# Nanobody substitutions against a cupin domain-containing protein

The target was a cupin domain-containing protein from Actinomycetota.

Target sequence: MSYAKKNLNDVEDSAVKFGLTESQEARFARSEIGAEQTGMNYLKVKPSRKEAFAHRHETAEEVYLVLAGSGRVKLDDDLVDLAPFDLVRVGPGITRRFEAGPDGLDVLVFGPHVDGDADVVSGFWD

Starting nanobody, numbered sequentially along the chain: EVQLVESGGGLVQPGGSLRLSCTASGMISPINVMGWYRQAPGNQRELAATISNVGKPIYADSVKGRFTISRDKNTVYLQMNSLKPEDTAVYYCHLEEIPSSIDLYDYWGQGTQVTVSS

This is the structural model for those sequences.
Amino acid sequence: MSYAKKNLNDVEDSAVKFGLTESQEARFARSEIGAEQTGMNYLKVKPSRKEAFAHRHETAEEVYLVLAGSGRVKLDDDLVDLAPFDLVRVGPGITRRFEAGPDGLDVLVFGPHVDGDADVVSGFWD
Amino acid sequence: EVQLVESGGGLVQPGGSLRLSCTASGMISPINVMGWYRQAPGNQRELAATISNVGKPIYADSVKGRFTISRDKNTVYLQMNSLKPEDTAVYYCHLEEIPSSIDLYDYWGQGTQVTVSS
């Protein structure tokens, strides 16, 4: 089809089946609307918790839009405070992980879909 | 590159048991879930059971109490007890993984037939 529509509230929270519900919710949108080139995730980090994992991309950038709440993102060795409607572009090679403030942190993340481009990084901001 | 190798299907009488296994190979994100979906002729593929890399299982209502999923690293097992004719289906091993904040990848095995018949 040439277009598709779906409300993100109707997308399954993947954190349930991955066993990550203590830290976050995650709603991955690309396959839900048949997008081929654009990845998107509605990430909700629970109050005072950190995102379940850190990661980095080899070639793709990602853009993060803070929708609600507060928190921080660690970008390699830098800590950056977050407030609603902040935009953060993260280029390739930078390891990143979010932490929510006391009211939680809602982020919309999107970027180009590139197969095999990302790695989960252990031990980052434990 | 991720490959799933399944075994354990077959023909069994009602009330019998089968044990399915599936081993995943290749580079797999540490954030993953493995499990089994099944498809009877004329039906959509449906969840039977999954288990995350941290060991939390999820079962479809239709198999609760009869099926037990377990996992050892990249090998998942489905113990199917008290089998009924309605359990007849092709059972597909499934792996989902999260390698980044925007991607969710999944992989399917070739499927193994389970037939419950007198």

All structures and binding effects described here were predicted by computation, and none was measured.

## I to M at position 98, S to H at position 101, I to V at position 102

This CDR3 mutant was predicted to leave binding essentially unchanged, so the starting design remained the running best. M98 kept isoleucine's contacts with target F18, F28 and F53 and added L20. H101 packed more widely than serine, but traded hydrogen bonds to target H55 and E62 for one to E51. The shorter V102 lost target G111. Gains and losses may have cancelled.

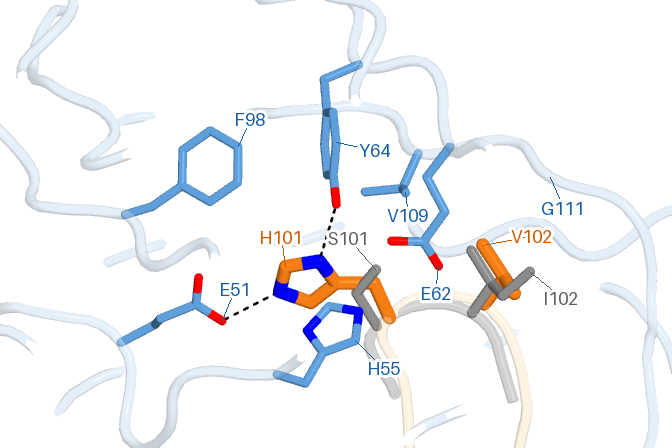
S to H at position 101 and I to V at position 102 near target E51, H55 and E62, with old side chains gray, new ones orange and target residues blue. In every panel, a dashed line is a polar contact in that particular model; the text goes by what most predictions agree on, which may be fewer bonds.

## M to L at position 34, P to T at position 99, D to I at position 103

The predicted effect was positive, and this mutant became the running best. In CDR3, D103 had hydrogen-bonded to target H113, whereas I103 packed against both H57 and H113. Histidine rings can accommodate nonpolar neighbours, which may explain the gain. Binder S100 also acquired a hydrogen bond to target H57. Position 34 had no lasting contact and position 99 only grazed the target, though either could have influenced loop shape.

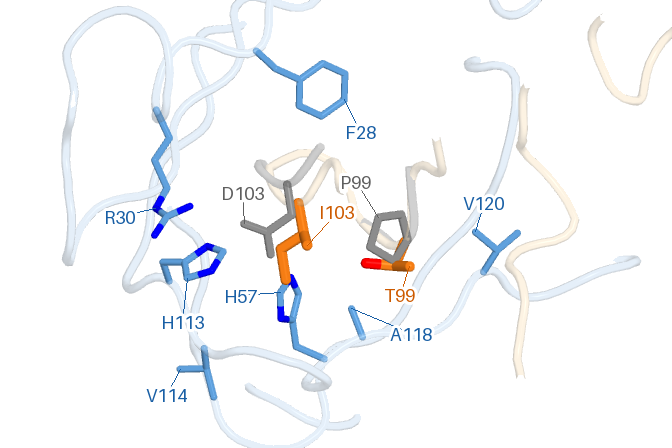
D to I at position 103 and P to T at position 99, with target H57, H113 and V120.

## S to Y at position 100, I to T at position 103

These substitutions were expected to reduce affinity sharply. Y100 formed hydrogen bonds to target H113 and the V114 backbone but lost serine's bond to H57. T103 gave up packing on target H57, and binder S101 lost its bonds to target H55 and Y64. The bulky tyrosine may have displaced the loop.

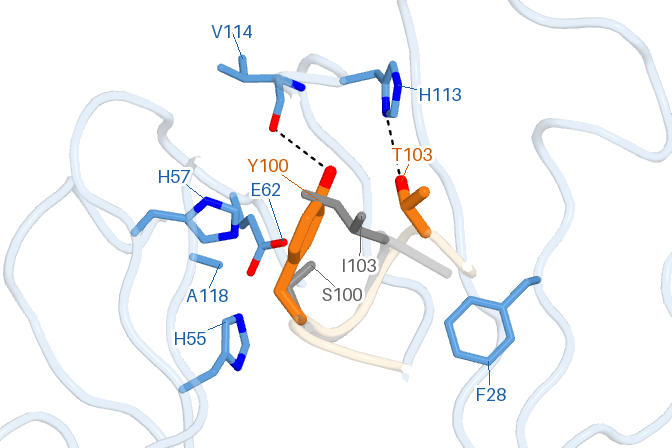
S to Y at position 100 and I to T at position 103, with target H55, H57 and H113.

## P to S at position 30, T to I at position 99, I to Y at position 103

Binding was predicted to be impaired. Y103 retained both histidine contacts and added hydrogen bonds to the target backbone at P112 and V114, while I99 reached target A118. However, S30 in CDR1 largely lost proline's packing on target V120, and binder S100 lost its bond to target H57. The new contacts apparently did not compensate.

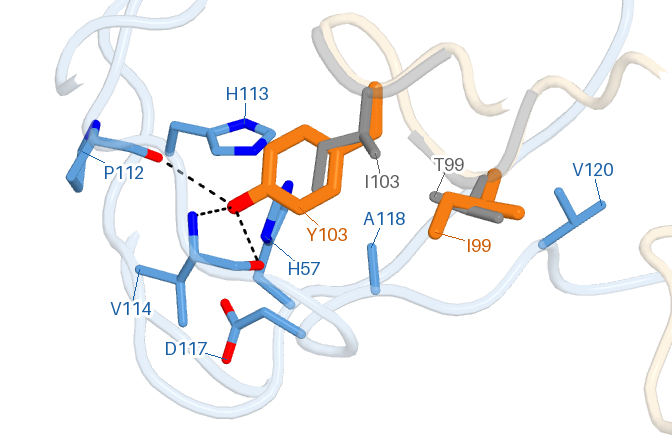
I to Y at position 103 and T to I at position 99, with target H57, P112, V114 and A118.

## V to L at position 33, I to E at position 58, E to F at position 97

The predicted effect was strongly negative. In CDR2, I58 had packed against target V16 and K17, but E58 held no contact, despite carrying a charge opposite to the lysine's. L33 touched target K17 and F18 as valine had, and position 97 remained peripheral. Lost nonpolar packing probably contributed, as binder P30 and S52 also lost their contacts.

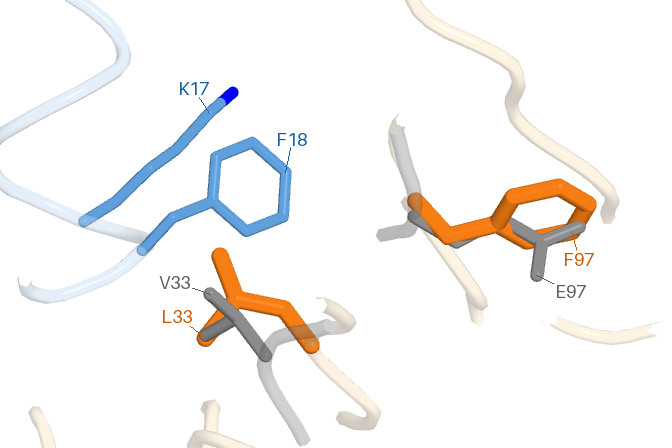
V to L at position 33 and E to F at position 97, with target K17 and F18.

## S to I at position 52, T to M at position 99

This pair was expected to reduce affinity. I52 in CDR2 packed on target F18, as serine had, and M99 stayed at the margin of the interface. Binder I58, however, lost target V16 and K17, suggesting that the branched side chain at 52 shifted CDR2.

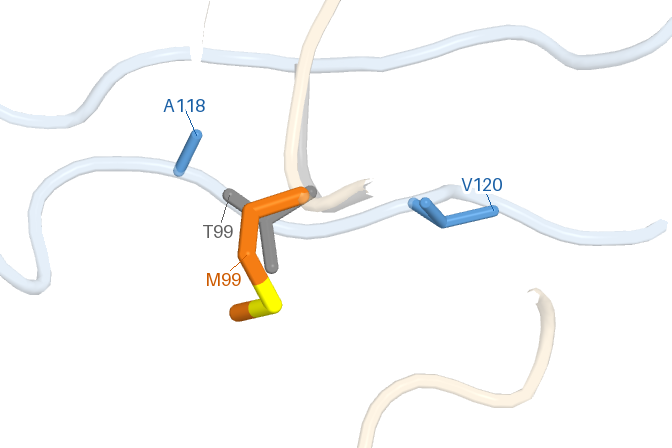
T to M at position 99, with target A118 and V120.

## N to S at position 53, S to A at position 101

The mutant was predicted to improve binding and became the running best. A101 shed serine's hydrogen bonds to target E62 and Y64, yet kept the backbone bonds to N41 and H55 and the packing on V109. A buried hydroxyl pays for leaving water, so its bonds may have been worth little. Position 53 made no stable contact, but nearby binder K56 now met target G19, so either substitution could have helped.

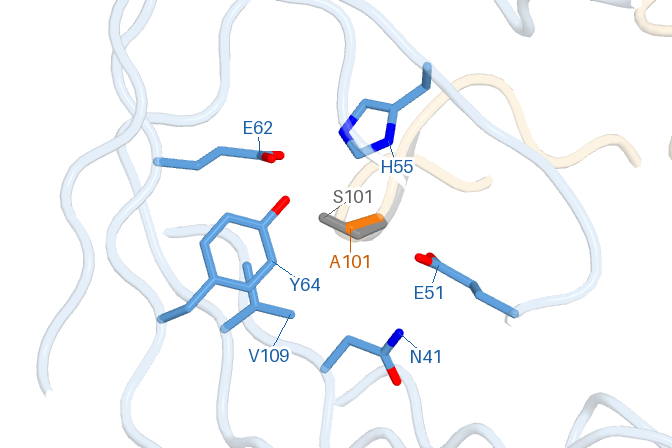
S to A at position 101, with target N41, H55, E62, Y64 and V109.

## S to A at position 52, S to G at position 100, L to Y at position 104

Here the predicted effect was negative. A52 still packed on target F18, and Y104 kept leucine's contacts with F18 and F28. The clearest loss came at G100, which gave up serine's packing on target H55 and H57 and its hydrogen bond to H57. Glycine may also have loosened CDR3.

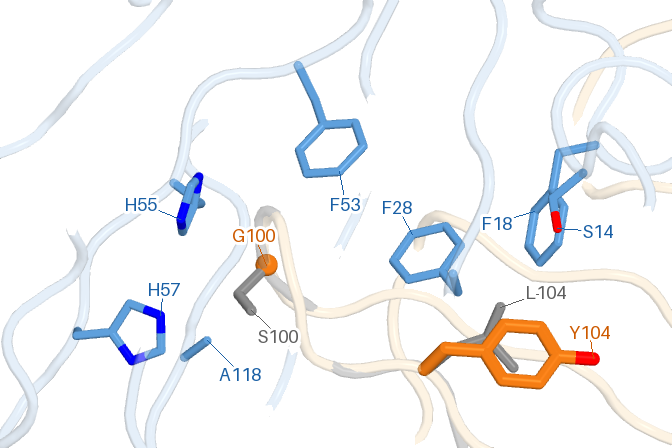
S to G at position 100 and L to Y at position 104, with target F18, F28, H55 and H57.

## N to S at position 32, E to D at position 97

These conservative substitutions were predicted to impair binding. Both positions only brushed target F18, before and after, so their own contacts did not explain the result. Elsewhere, binder V54 and K56 lost target G19 and binder S100 lost packing on target H55, hinting at an indirect effect.

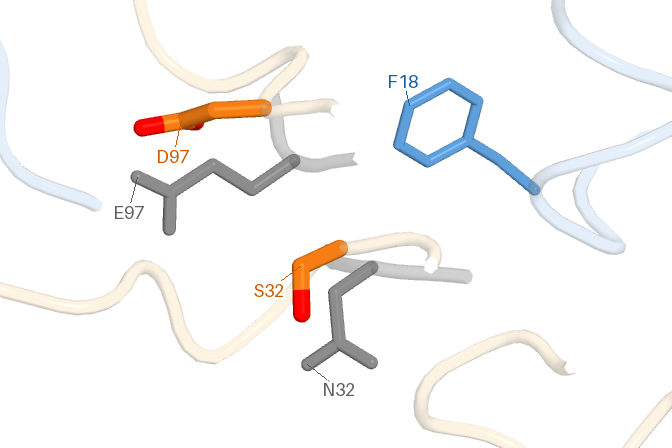
N to S at position 32 and E to D at position 97, with target F18.

## I to V at position 31, I to D at position 102

A large reduction in affinity was expected. V31 kept target F53 and V120 and added F18. I102 had packed against target G39, M40, E62, V109 and G111, whereas D102 retained only G39 and placed its negative charge near E62. Lost packing and repulsion were the likely causes.

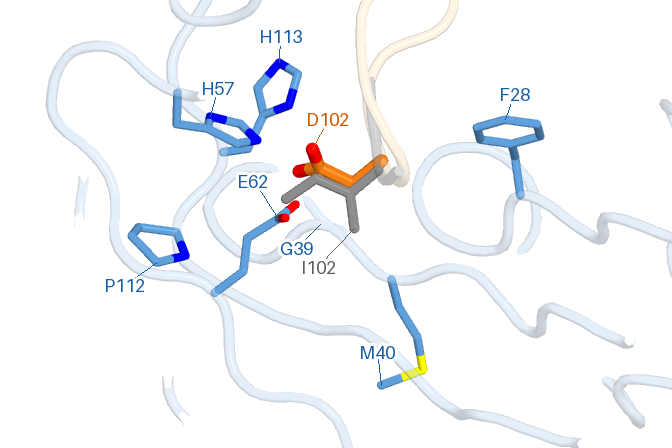
I to D at position 102, with target G39, M40 and E62.

## P to I at position 57, Y to N at position 105

This mutant was expected to enhance affinity, and it became the running best. Y105 in CDR3 had hydrogen-bonded to target D115 and the G116 backbone, while N105 scarcely reached D115. Position 57 in CDR2 stayed out of steady contact. These local contacts did not explain the gain, although binder I31, T99 and A101 now packed on target F18, A118 and Y64, respectively.

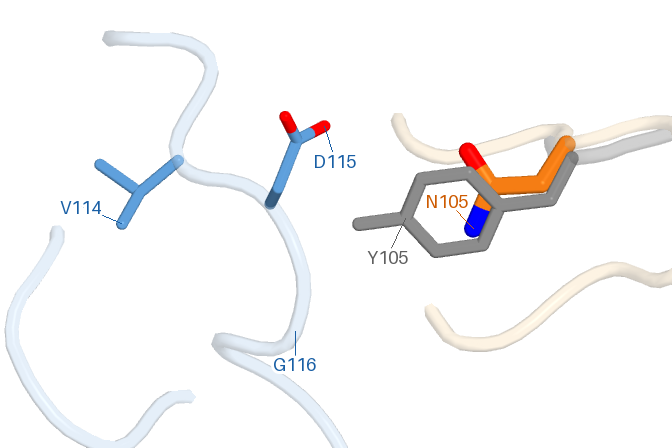
Y to N at position 105, with target V114, D115 and G116.

## S to T at position 29, I to E at position 31, E to L at position 97

The combination was predicted to impair binding. I31 in CDR1 had packed on target F18, F53 and V120, but E31 kept only F53, and binder P30 also lost target V120. A carboxylate probably suited this nonpolar patch poorly. Positions 29 and 97 had little contact in either form.

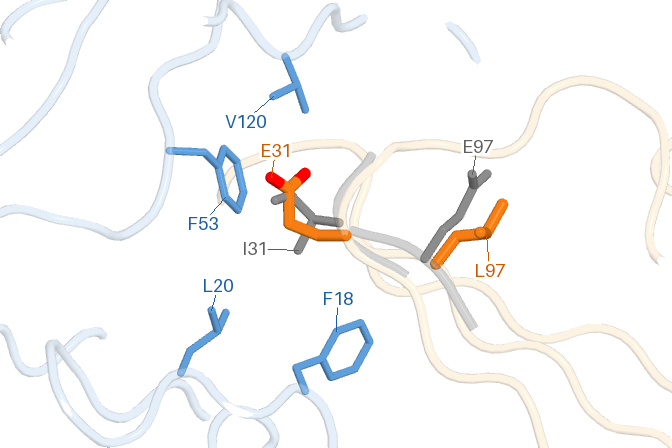
I to E at position 31 and E to L at position 97, with target F18, F53 and V120.

## V to Y at position 33, E to Y at position 97, I to R at position 102

The predicted effect was severely negative, and the complex could not be modelled reliably. V33 had rested on target K17 and F18, and I102 had filled the site around target E62 and V109. Larger residues may not have fitted, even with arginine's charge complementing E62, but the uncertain structure could not confirm this.

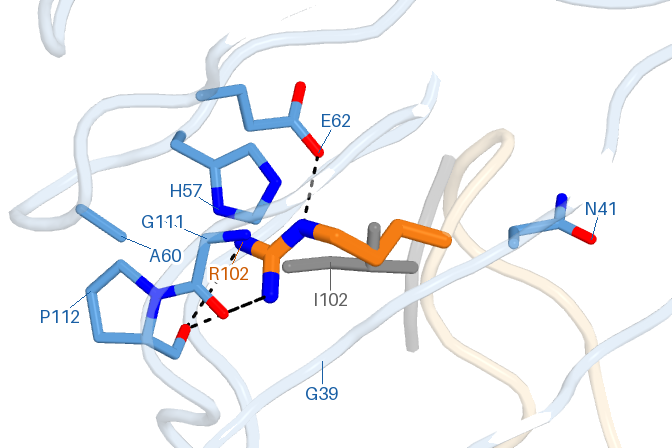
I to R at position 102, with target G39, H57 and E62.

## I to M at position 31, I to L at position 98

No appreciable change in binding was predicted, and the running best stayed in place. M31 exchanged target F18 for L20 while keeping F53 and V120. L98 reproduced isoleucine's contacts with target F18, F28 and F53. This aromatic patch seemed to accept nonpolar side chains of similar size.

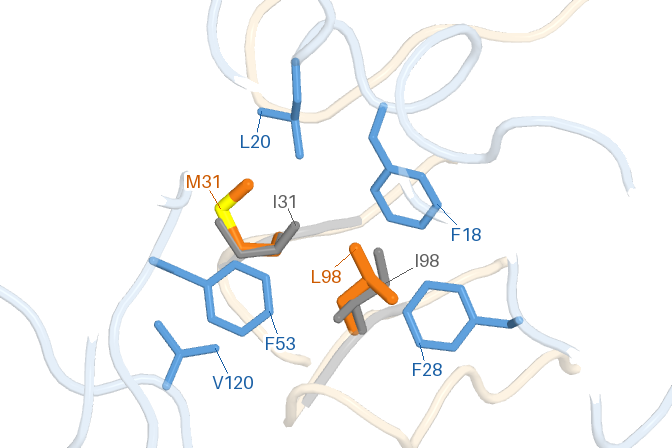
I to L at position 98 and I to M at position 31, with target F18, L20, F28 and F53.

## I to P at position 103, D to A at position 106

Affinity was expected to fall steeply. P103 lost isoleucine's packing on target H57 and H113, and binder I102 lost target M40 and H57. Proline restricts the backbone and may have distorted CDR3. Position 106 had no persistent target contact with either side chain.

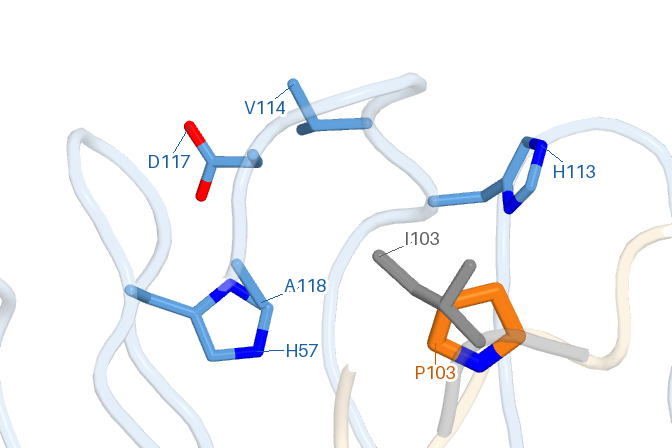
I to P at position 103, with target H57 and H113.

## A to P at position 101, I to G at position 103, L to P at position 104

This mutant was predicted to impair binding greatly. P101, which has no backbone NH, lost alanine's backbone bond to target H55 and its packing on Y64 and V109. G103 left target H57 and H113, and P104 kept F28 but lost F18. Together they probably disrupted the shape of CDR3.

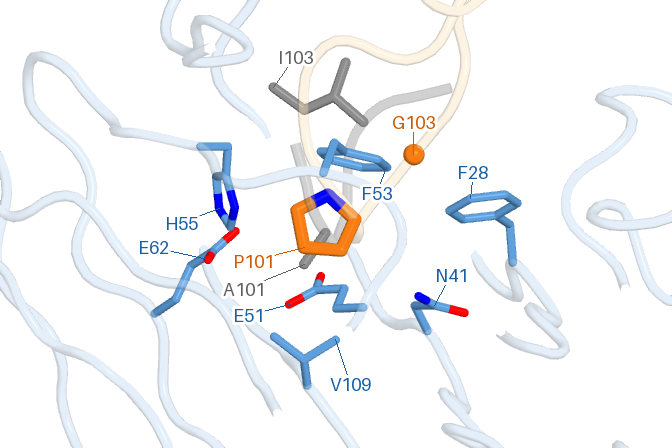
A to P at position 101 and I to G at position 103, with target N41, H55 and V109.

## What the predictions favored

The best design carried L34, S53, I57, T99, A101, I103 and N105. It was predicted to bind far better than the starting nanobody, with a confidently modelled interface.

Final sequence: EVQLVESGGGLVQPGGSLRLSCTASGMISPINVLGWYRQAPGNQRELAATISSVGKIIYADSVKGRFTISRDKNTVYLQMNSLKPEDTAVYYCHLEEITSAIILNDYWGQGTQVTVSS

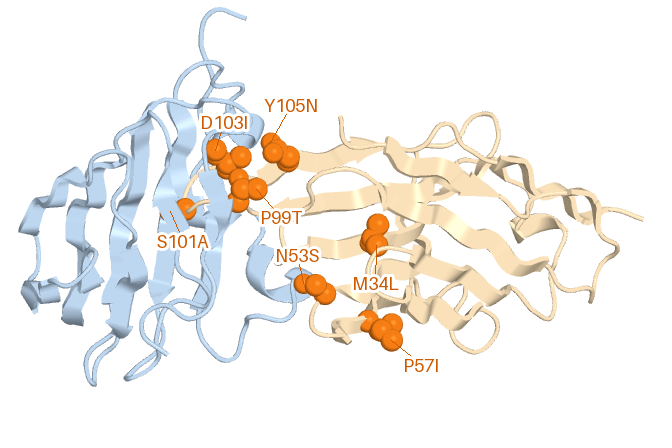
The final complex, with the target pale blue, the binder pale orange and side chains that differ from the start as orange spheres.

CDR3 carried most of the interface. The predictions favored serine at 100, hydrogen-bonded to target H57, and a small residue at 101 with backbone bonds to target N41 and H55. They favored aliphatic side chains at 102, against target M40 and V109, and at 103, against target H57 and H113.

The target's phenylalanines F18, F28 and F53 suited medium-sized nonpolar residues at binder positions 31, 98 and 104. Binder V33, I58 and the salt-bridging E96 held target K17, while binder S52 met target F18 and binder P30 covered target V120.

Disfavored mutants included those with charge at 31, 58 or 102, extra bulk at 33, 52 or 100, and proline or glycine at the tested positions from 100 to 104. Since substitutions always came in groups, these individual preferences remained inferences. Overall, the predictions favored close nonpolar packing and an intact CDR3 backbone over additional side-chain hydrogen bonds.